Designing a nanobody against a clostridial RusA endonuclease

A tyrosine on a beta strand, two positions from a lysine, is the landmark of this site. The target is a RusA family crossover junction endodeoxyribonuclease from Clostridia, possibly one domain of it, and the binder is a 126-residue nanobody. All structures here are computed, and each effect reflects how a modelled interface is rated, with nothing measured.

Target: MAKFKPSEPYKSGVRLITKWCFPRGKHQDGEYRTTKPDTDNLQKMLKDCMTALGFWSDDAFVASEICEKFWAEVSGIYIKVEML

Starting nanobody: QVQLVESGGGLVQAGDSLRLSCAASGRTVSDLDMAWFRQAPGKEREFVAAILSIGDSIYYADSVRGRFTISKDNAKNTVNLRMNSLKSEDTAIYYCAADDGIRIGAATFQDFYAYWGQGTQVTVSS

Modelled complex:
């Protein structure tokens, strides 16, 4: 995460786009995950981390969030920050 | 903003090799996650291979592992797919895809890539 932060903290509103990918087992790659963990818990954890790393001075700058959970062949996370 | 152009497709026989190339413009390939997908007639588009900007992490679909090799050429600003030991099942339109978001894993789902080429046809006859 630190490697991808901007050289200056974001100082205007941003949209945070996240896609959380969990090992699929019997599910299809790209199928929405509708079981725990909850999206709000994932986003709080991530935003706390990003604030601590200096992406923004306060996560209040995140004016827009799109958070999705998926079952996936290759687990992981996708993160994009768009300036508003 | 990012444009992708595939080349290198064609008609070959089973057992042959082909090399696909995807030229990127607008951004350097070192800053992009790059992937190949393919779509056979009557089937949904499927993941083939990816090379991510983070750590040059590489992922392959099981059906191509050991036969296909993905690589970047920073000097030419291309991503390449060397396809060896081609089978009739490899017949498809091959699409180059890219994205400038941050990714760790999560390489295989097509909706995670914002930029797409027009595709190049690969036909493998037996």
């Amino acid at each position: 995460m630190a490697k991808f932060k901007p050289s200056e903290p974001y100082k205007s509103g941003v949209r945070l786009i996240t896609k959380w990918c969990f090992p699929r087992g019997k599910h299809q790659d790209g199928e929405y995950r509708t079981t725990k963990p909850d999206t709000d818990n994932l986003q709080k954890m991530l935003k706390d981390c990003m604030t601590a790393l200096g992406f923004w001075s306060d996560d209040a700058f995140v004016a827009s969030e799109i958070c999705e959970k998926f079952w996936a062949e290759v687990s992981g996370i996708y993160i994009k920050v768009e300036m508003l | 903003q990012v444009q992708l152009v595939e080349s290198g497709g064609g008609l070959v026989q089973a057992g042959d090799s082909l090399r696909l190339s995807c030229a990127a413009s607008g951004r350097t390939v070192s800053d992009l996650d790059m992937a190949w997908f393919r779509q056979a007639p009557g089937k949904e588009r499927e993941f083939v291979a990816a090379i991510l900007s983070i750590g040059d992490s590489i992922y392959y679909a099981d059906s191509v592992r050991g036969r296909f090799t993905i690589s970047k050429d920073n000097a030419k600003n291309t991503v390449n797919l060397r396809m060896n030991s081609l089978k009739s099942e490899d017949t498809a339109i091959y699409y180059c895809a890219a994205d400038d978001g941050i990714r760790i894993g999560a390489a295989t789902f097509q909706d995670f890539y914002a930029y797409w080429g027009q595709g190049t046809q690969v036909t493998v006859s037996s």

Numbering is sequential along each chain, not an antibody scheme, and mutations are always in the binder. The binder's CDR3 runs alongside the target's strand, with Ile102, Ile104 and Ala106 making backbone hydrogen bonds between target Val74 and Ile79. Binder Asp99 and Arg103 touch the landmark, Tyr78, while CDR2 reaches target Phe4 and Val74.

The first mutant combines Ala106 to Pro with Asp111 to Met, and the predicted effect on affinity is detrimental. Ala106 bonds to the backbone of target Val74 and Ser75, whereas Asp111 only grazes target Lys19. Proline lacks an amide hydrogen and may disturb that pairing, but the mutant has no reliable pose to inspect.

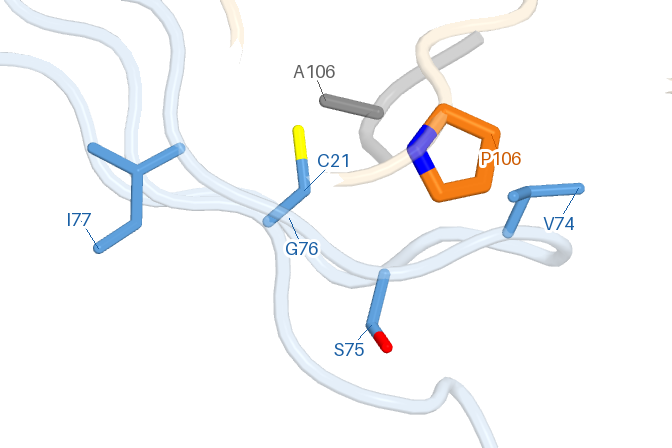
Ala106 to Pro near target Cys21, Val74 and Ser75, with the old side chain gray, the new one orange and target residues blue. Only one of the repeated predictions is pictured each time, with dashes for its possible hydrogen bonds; the description keeps to bonds found in a majority of the models.

For Asp99 to Ser with Gly101 to Leu, the computed binding verdict is unfavorable. Asp99 hydrogen-bonds to target Tyr78, and Gly101 skims Tyr78 through Lys80. Serine may be too short for that bond, or leucine too bulky for the gap; the modelled complex is too uncertain to tell.

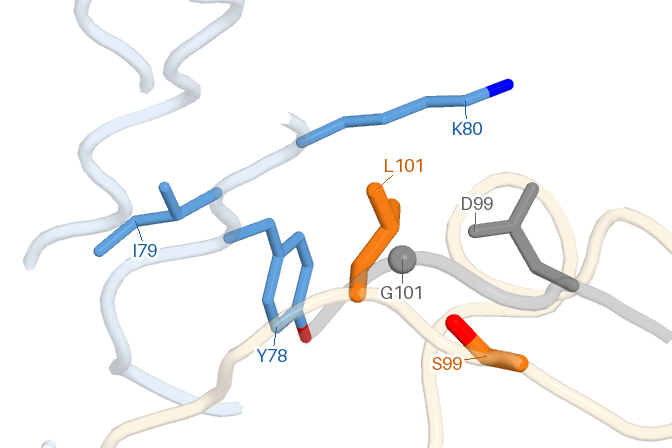
Asp99 to Ser and Gly101 to Leu beside target Tyr78, Ile79 and Lys80.

Given Gly105 to Trp and Phe112 to Trp, the mutant is expected to bind less well than the starting design. Gly105 lies lightly against target Val74 through Gly76, and Phe112 rests on target Lys19, Cys21 and Phe70. No dependable pose emerges, and either large indole could be crowding the interface.

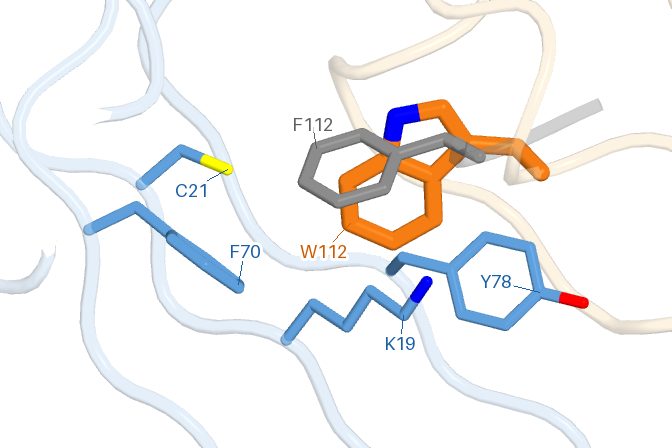
Phe112 to Trp with target Lys19, Cys21, Phe70 and Tyr78.

With Phe109 to Gln and Phe112 to Tyr, the predicted effect on affinity is strongly detrimental. Phe109 originally leans on target Gly30. Both mutations add polar groups at nonpolar contacts, which may cost hydration without a compensating bond, though the new contacts cannot be placed.

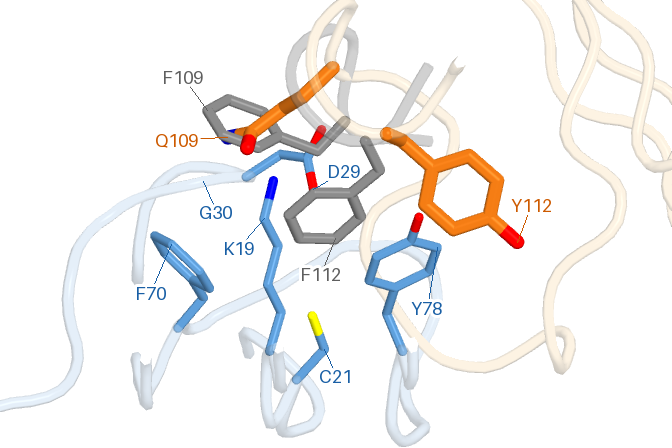
Phe109 to Gln and Phe112 to Tyr near target Cys21, Gly30 and Phe70.

Looking at Gly105 to Tyr with Phe112 to Tyr, the modelled binding verdict is unfavorable. Again the docking is unresolved. A ring at 105 may obstruct the close approach to the target's backbone, or a hydroxyl at 112 may sit poorly against target Cys21 and Phe70.

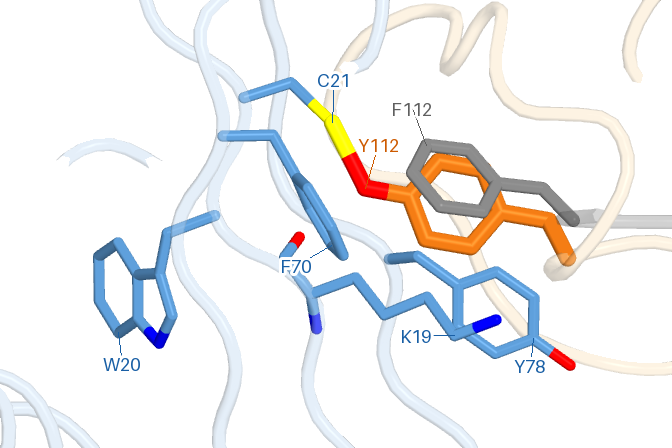
Phe112 to Tyr with target Lys19, Cys21 and Phe70.

Given Ile54 to Phe and Gly55 to Asp, the mutant is expected to surpass the starting design in binding. Ile54 touches only target Phe4. Phe54 keeps that contact, adds packing on target Lys3 and hydrogen-bonds to it through backbone. Position 55 has no stable contact before or after, so the broader ring is the likelier cause, though it is not tested alone. Both mutations are carried forward.

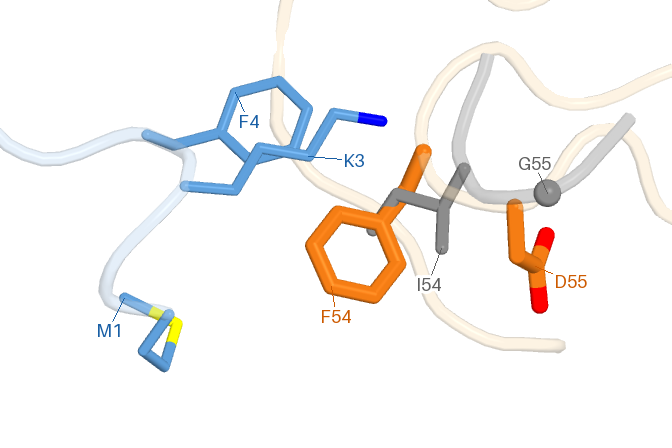
Ile54 to Phe and Gly55 to Asp near target Met1, Lys3 and Phe4.

For Tyr59 to Leu with Arg103 to Lys, the predicted effect on affinity is detrimental. The new residues keep their respective target partners, Val74 and Tyr78. Elsewhere, binder Ala106 and Phe109 gain packing, but hydrogen bonds from Ala106 to target Val74 and from Thr108 to target Asp29 disappear, as does Phe54's packing on Lys3. The loop may be seated less well.

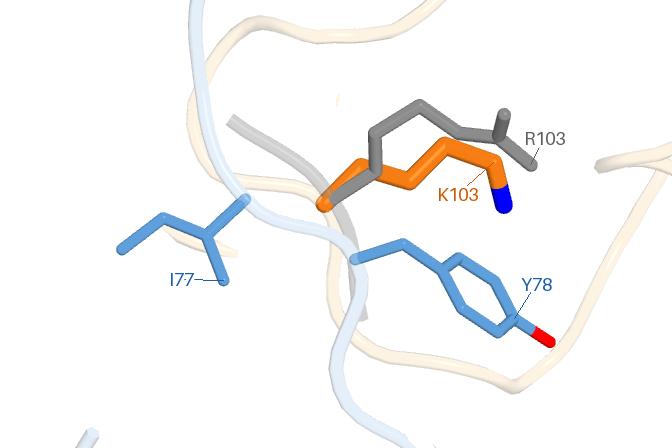
Arg103 to Lys beside target Ile77 and Tyr78.

With Phe54 to Gly and Phe112 to Met, the computed binding verdict is unfavorable. Gly54 scarcely reaches target Lys3 and Phe4. Met112 keeps target Lys19 and finds Tyr78 but leaves Cys21 and Phe70. Removing both rings plausibly costs more than the packing gained by binder Ala106 and Phe109 repays.

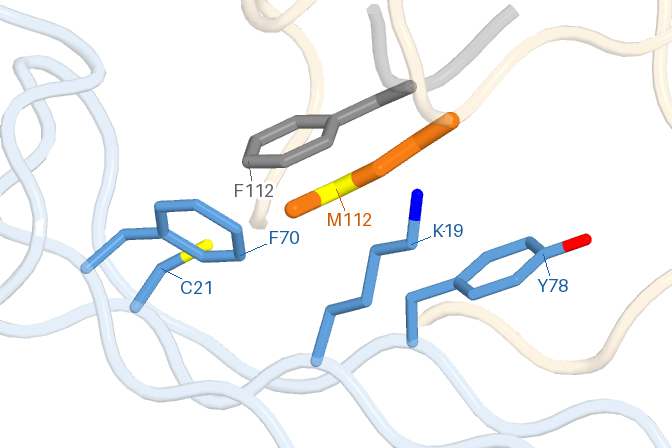
Phe112 to Met with target Lys19, Cys21, Phe70 and Tyr78.

Given Phe54 to Ile and Gly101 to Ala, the mutant is expected to roughly equal the best design so far in binding. Ile54 gives up target Lys3. Meanwhile the Ala101 methyl settles against target Tyr78 and Lys80, and binder Asp99 gains a salt bridge to Lys80. A loss and a gain may be cancelling. Neither mutation is kept.

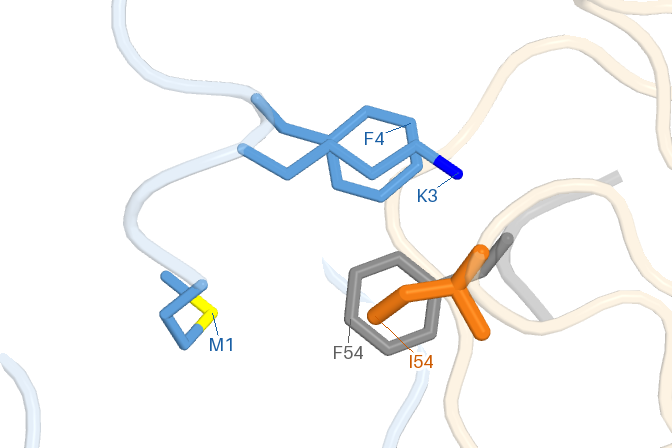
Phe54 to Ile near target Met1, Lys3 and Phe4.

For Ser53 to Thr with Ile102 to Ala, no real effect on affinity is expected. Thr53 adds a backbone hydrogen bond to target Lys3. Ala102 stops packing on target Ile79 but still bonds to its backbone and touches Phe4, while binder Phe54 and Ala106 shed some contacts. The backbone at 102 may matter more than side-chain size. The design stays unchanged.

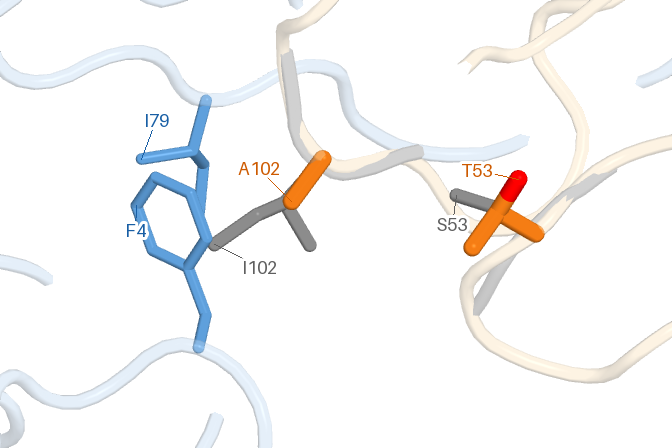
Ser53 to Thr and Ile102 to Ala with target Phe4 and Ile79.

Looking at Ile104 to Pro with Thr108 to Ile, the modelled binding verdict is strongly unfavorable. Ile104 pairs with the backbone of target Ile77, and Thr108 hydrogen-bonds to target Asp29. Proline cannot donate a backbone bond and isoleucine has no hydroxyl, so either could explain why no credible complex appears.

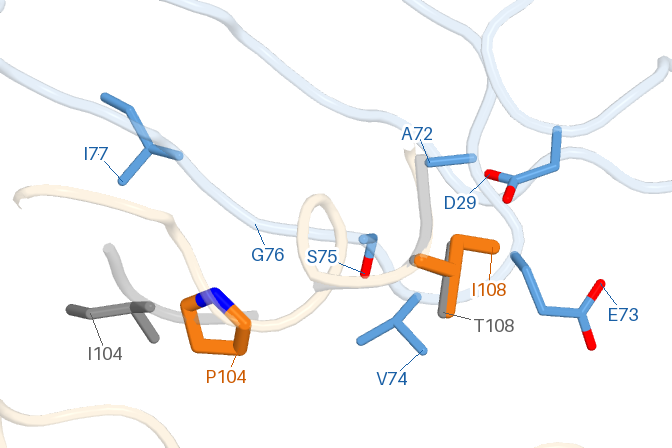
Ile104 to Pro and Thr108 to Ile, laid onto the earlier design's pose, near target Asp29, Val74 and Ile77.

Given Tyr59 to Thr and Phe109 to His, predicted binding falls far short of the best design so far. The original rings cover target Val74 and Gly30. Smaller, more polar replacements may cover them poorly, but the mutant's placement is too doubtful to confirm this.

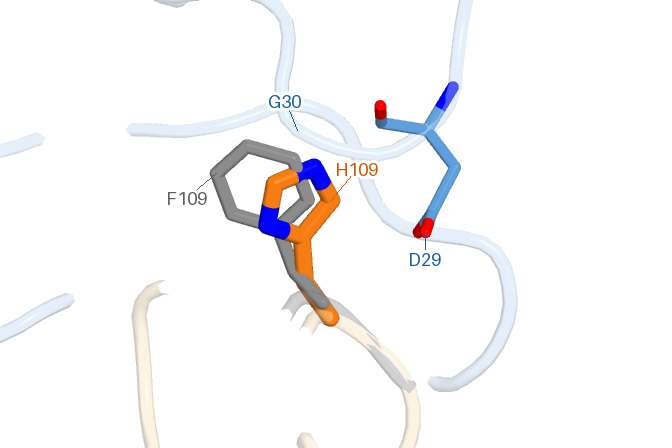
Phe109 to His beside target Asp29 and Gly30.

With Gly101 to Ala and Phe109 to Ile, the predicted effect on affinity is strongly beneficial. Ala101 again fits against target Tyr78 and Lys80. The Asp99 salt bridge to Lys80 returns, and binder Ile102 and Phe112 reach target Phe55 and Tyr78 respectively, although Phe54 stops packing on Lys3. Ile109 simply keeps target Gly30, so its contacts do not reveal its share of the gain. Both mutations are carried forward.

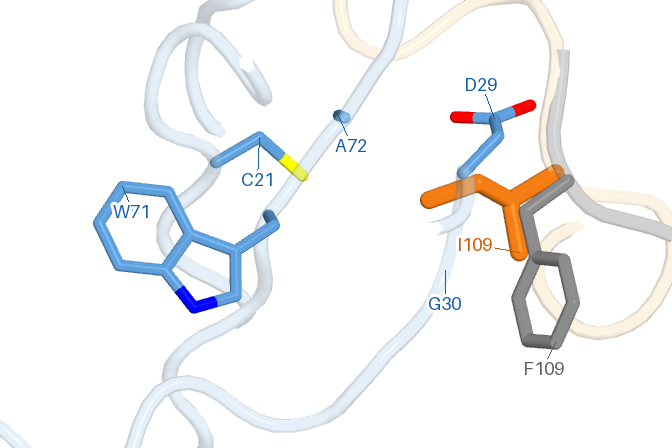
Phe109 to Ile near target Cys21, Asp29, Gly30 and Ala72.

For Phe54 to Ile with Thr108 to Val, the computed binding verdict is strongly unfavorable. Ile54 retains target Phe4 but loses Met1 and Lys3. Valine, shaped much like threonine, still touches target Glu73 and Val74 but cannot bond to Asp29, and Ala106's backbone bond to Val74 also goes. The hydroxyl may anchor the loop, though position 54 could share the blame.

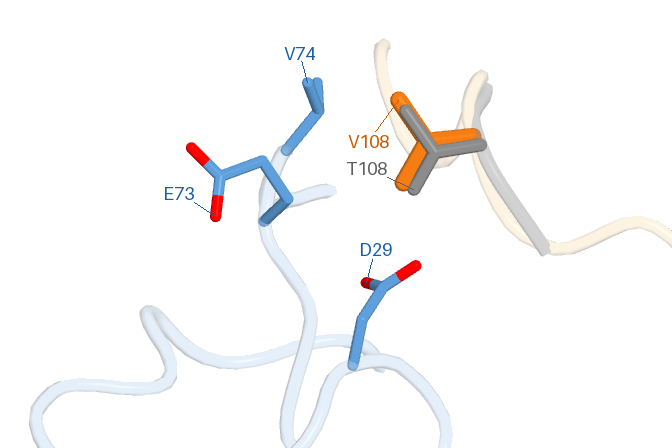
Thr108 to Val with target Asp29, Glu73 and Val74.

Given Ala106 to Tyr and Thr108 to His, the mutant is expected to bind far less well than the best design so far. Ala106 sits against target Cys21, probably with little room for a ring, and histidine may not reproduce the bond to target Asp29. No trustworthy pose is available to separate these explanations.

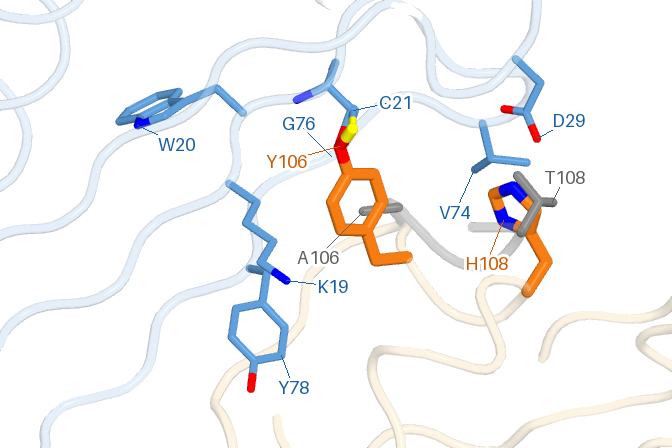
Ala106 to Tyr and Thr108 to His near target Cys21, Asp29 and Val74.

With Phe54 to Leu and Phe112 to Ile, the predicted effect on affinity is strongly detrimental. Phe54 spans target Met1 and Phe4, and Phe112 now spans target Lys19, Cys21, Phe70 and Tyr78. The new contacts are undetermined, but since both replacements are hydrophobic, the flat ring shape may be what is missed.

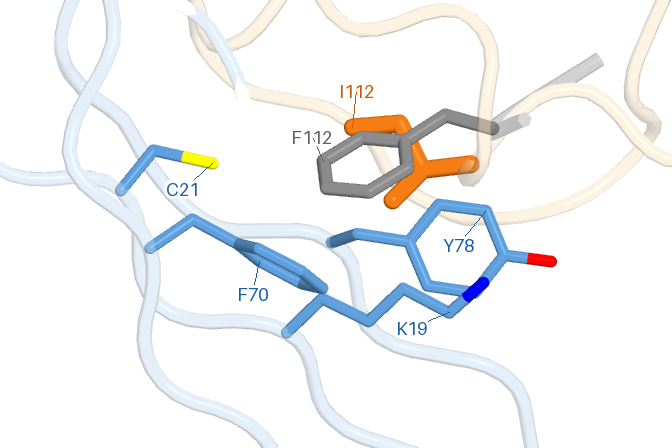
Phe112 to Ile with target Lys19, Cys21, Phe70 and Tyr78.

Looking at Ser53 to Thr with Ile109 to Phe, the modelled binding verdict is unfavorable. Thr53, like serine, only brushes the target. Phe109 touches more than isoleucine does, adding target Cys21, Asp29 and Ala72 to Gly30, so lost contact is no explanation. The result hints that the compact side chain fits better, although Thr53 is a confounder.

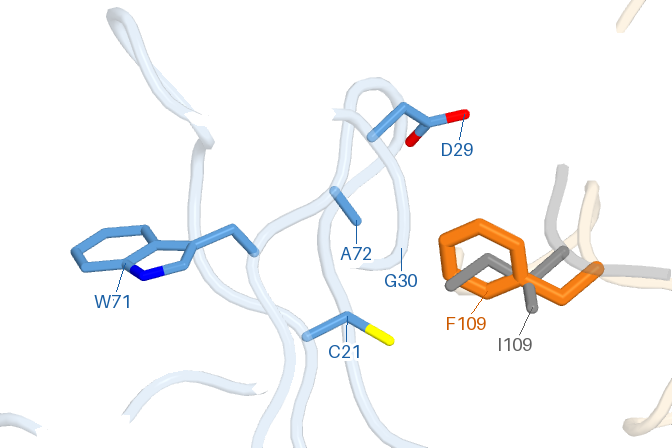
Ile109 to Phe near target Cys21, Asp29, Gly30 and Ala72.

Given Asp100 to Gly and Ile109 to Tyr, predicted binding falls well below the best design so far. Glycine removes a salt bridge to target Lys80 and may loosen the loop, while tyrosine brings bulk and a hydroxyl toward target Gly30. Either could contribute, and the binder finds no convincing position.

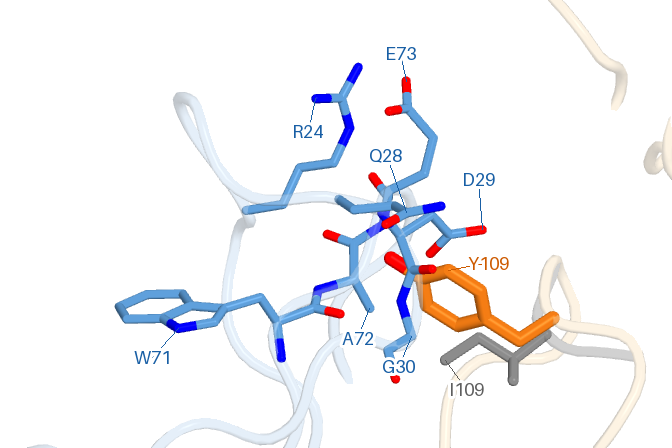
Ile109 to Tyr, laid onto the earlier design's pose, near target Asp29, Gly30 and Ala72.

For Arg103 to Met with Ala107 to Pro, the predicted effect on affinity is beneficial. Met103 keeps the packing on target Tyr78 without a positive charge. Pro107 presses on target Val74, which alanine hardly reaches, and may stiffen the loop. Binder Ile104 gains packing on target Ile77, while Ala106's bond to Val74 and Ile102's contact with target Phe55 are lost. The credit cannot be divided, and both mutations are kept.

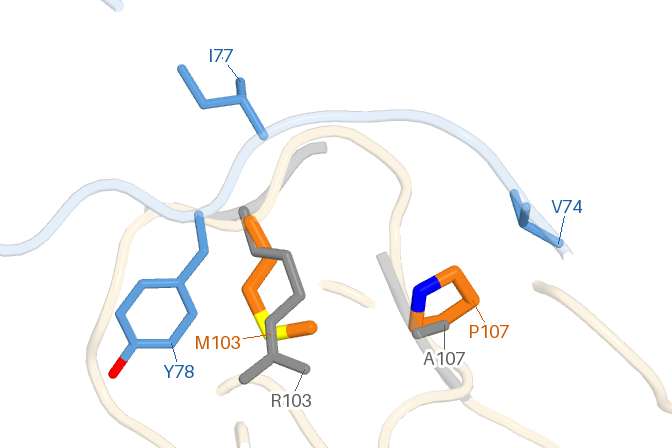
Arg103 to Met and Ala107 to Pro with target Val74, Ile77 and Tyr78.

This mutant is the best design overall, with a confidently modelled interface and predicted binding far better than the start. It carries Phe54, Asp55, Ala101, Met103, Pro107 and Ile109.

Final nanobody: QVQLVESGGGLVQAGDSLRLSCAASGRTVSDLDMAWFRQAPGKEREFVAAILSFDDSIYYADSVRGRFTISKDNAKNTVNLRMNSLKSEDTAIYYCAADDAIMIGAPTIQDFYAYWGQGTQVTVSS

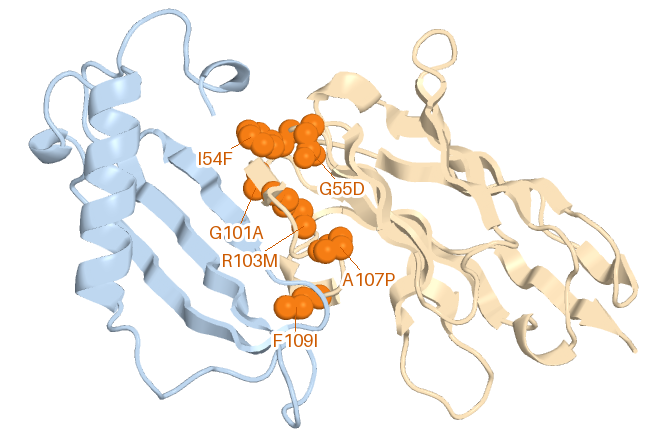
The whole final complex, with the target pale blue, the binder pale orange and side chains that differ from the start as orange spheres.

The predictions favor a CDR3 whose backbone at 102, 104 and 106 pairs with target Ile79, Ile77 and Ser75. Around target Tyr78 and Lys80, they favor aspartates at binder positions 99 and 100, a small methyl at 101 and methionine at 103. They also favor phenylalanine at 54 against target Phe4 and at 112 against target Cys21 and Phe70, tyrosine at 59 and proline at 107 on target Val74, a threonine hydroxyl at 108 for target Asp29, and a compact hydrophobe at 109 over target Gly30. They argue against proline at 104 or 106, large rings at 105 or 106, polar groups at 109, and replacing Thr108 or Phe112. Since every mutant changes two residues, each single-position preference remains an inference.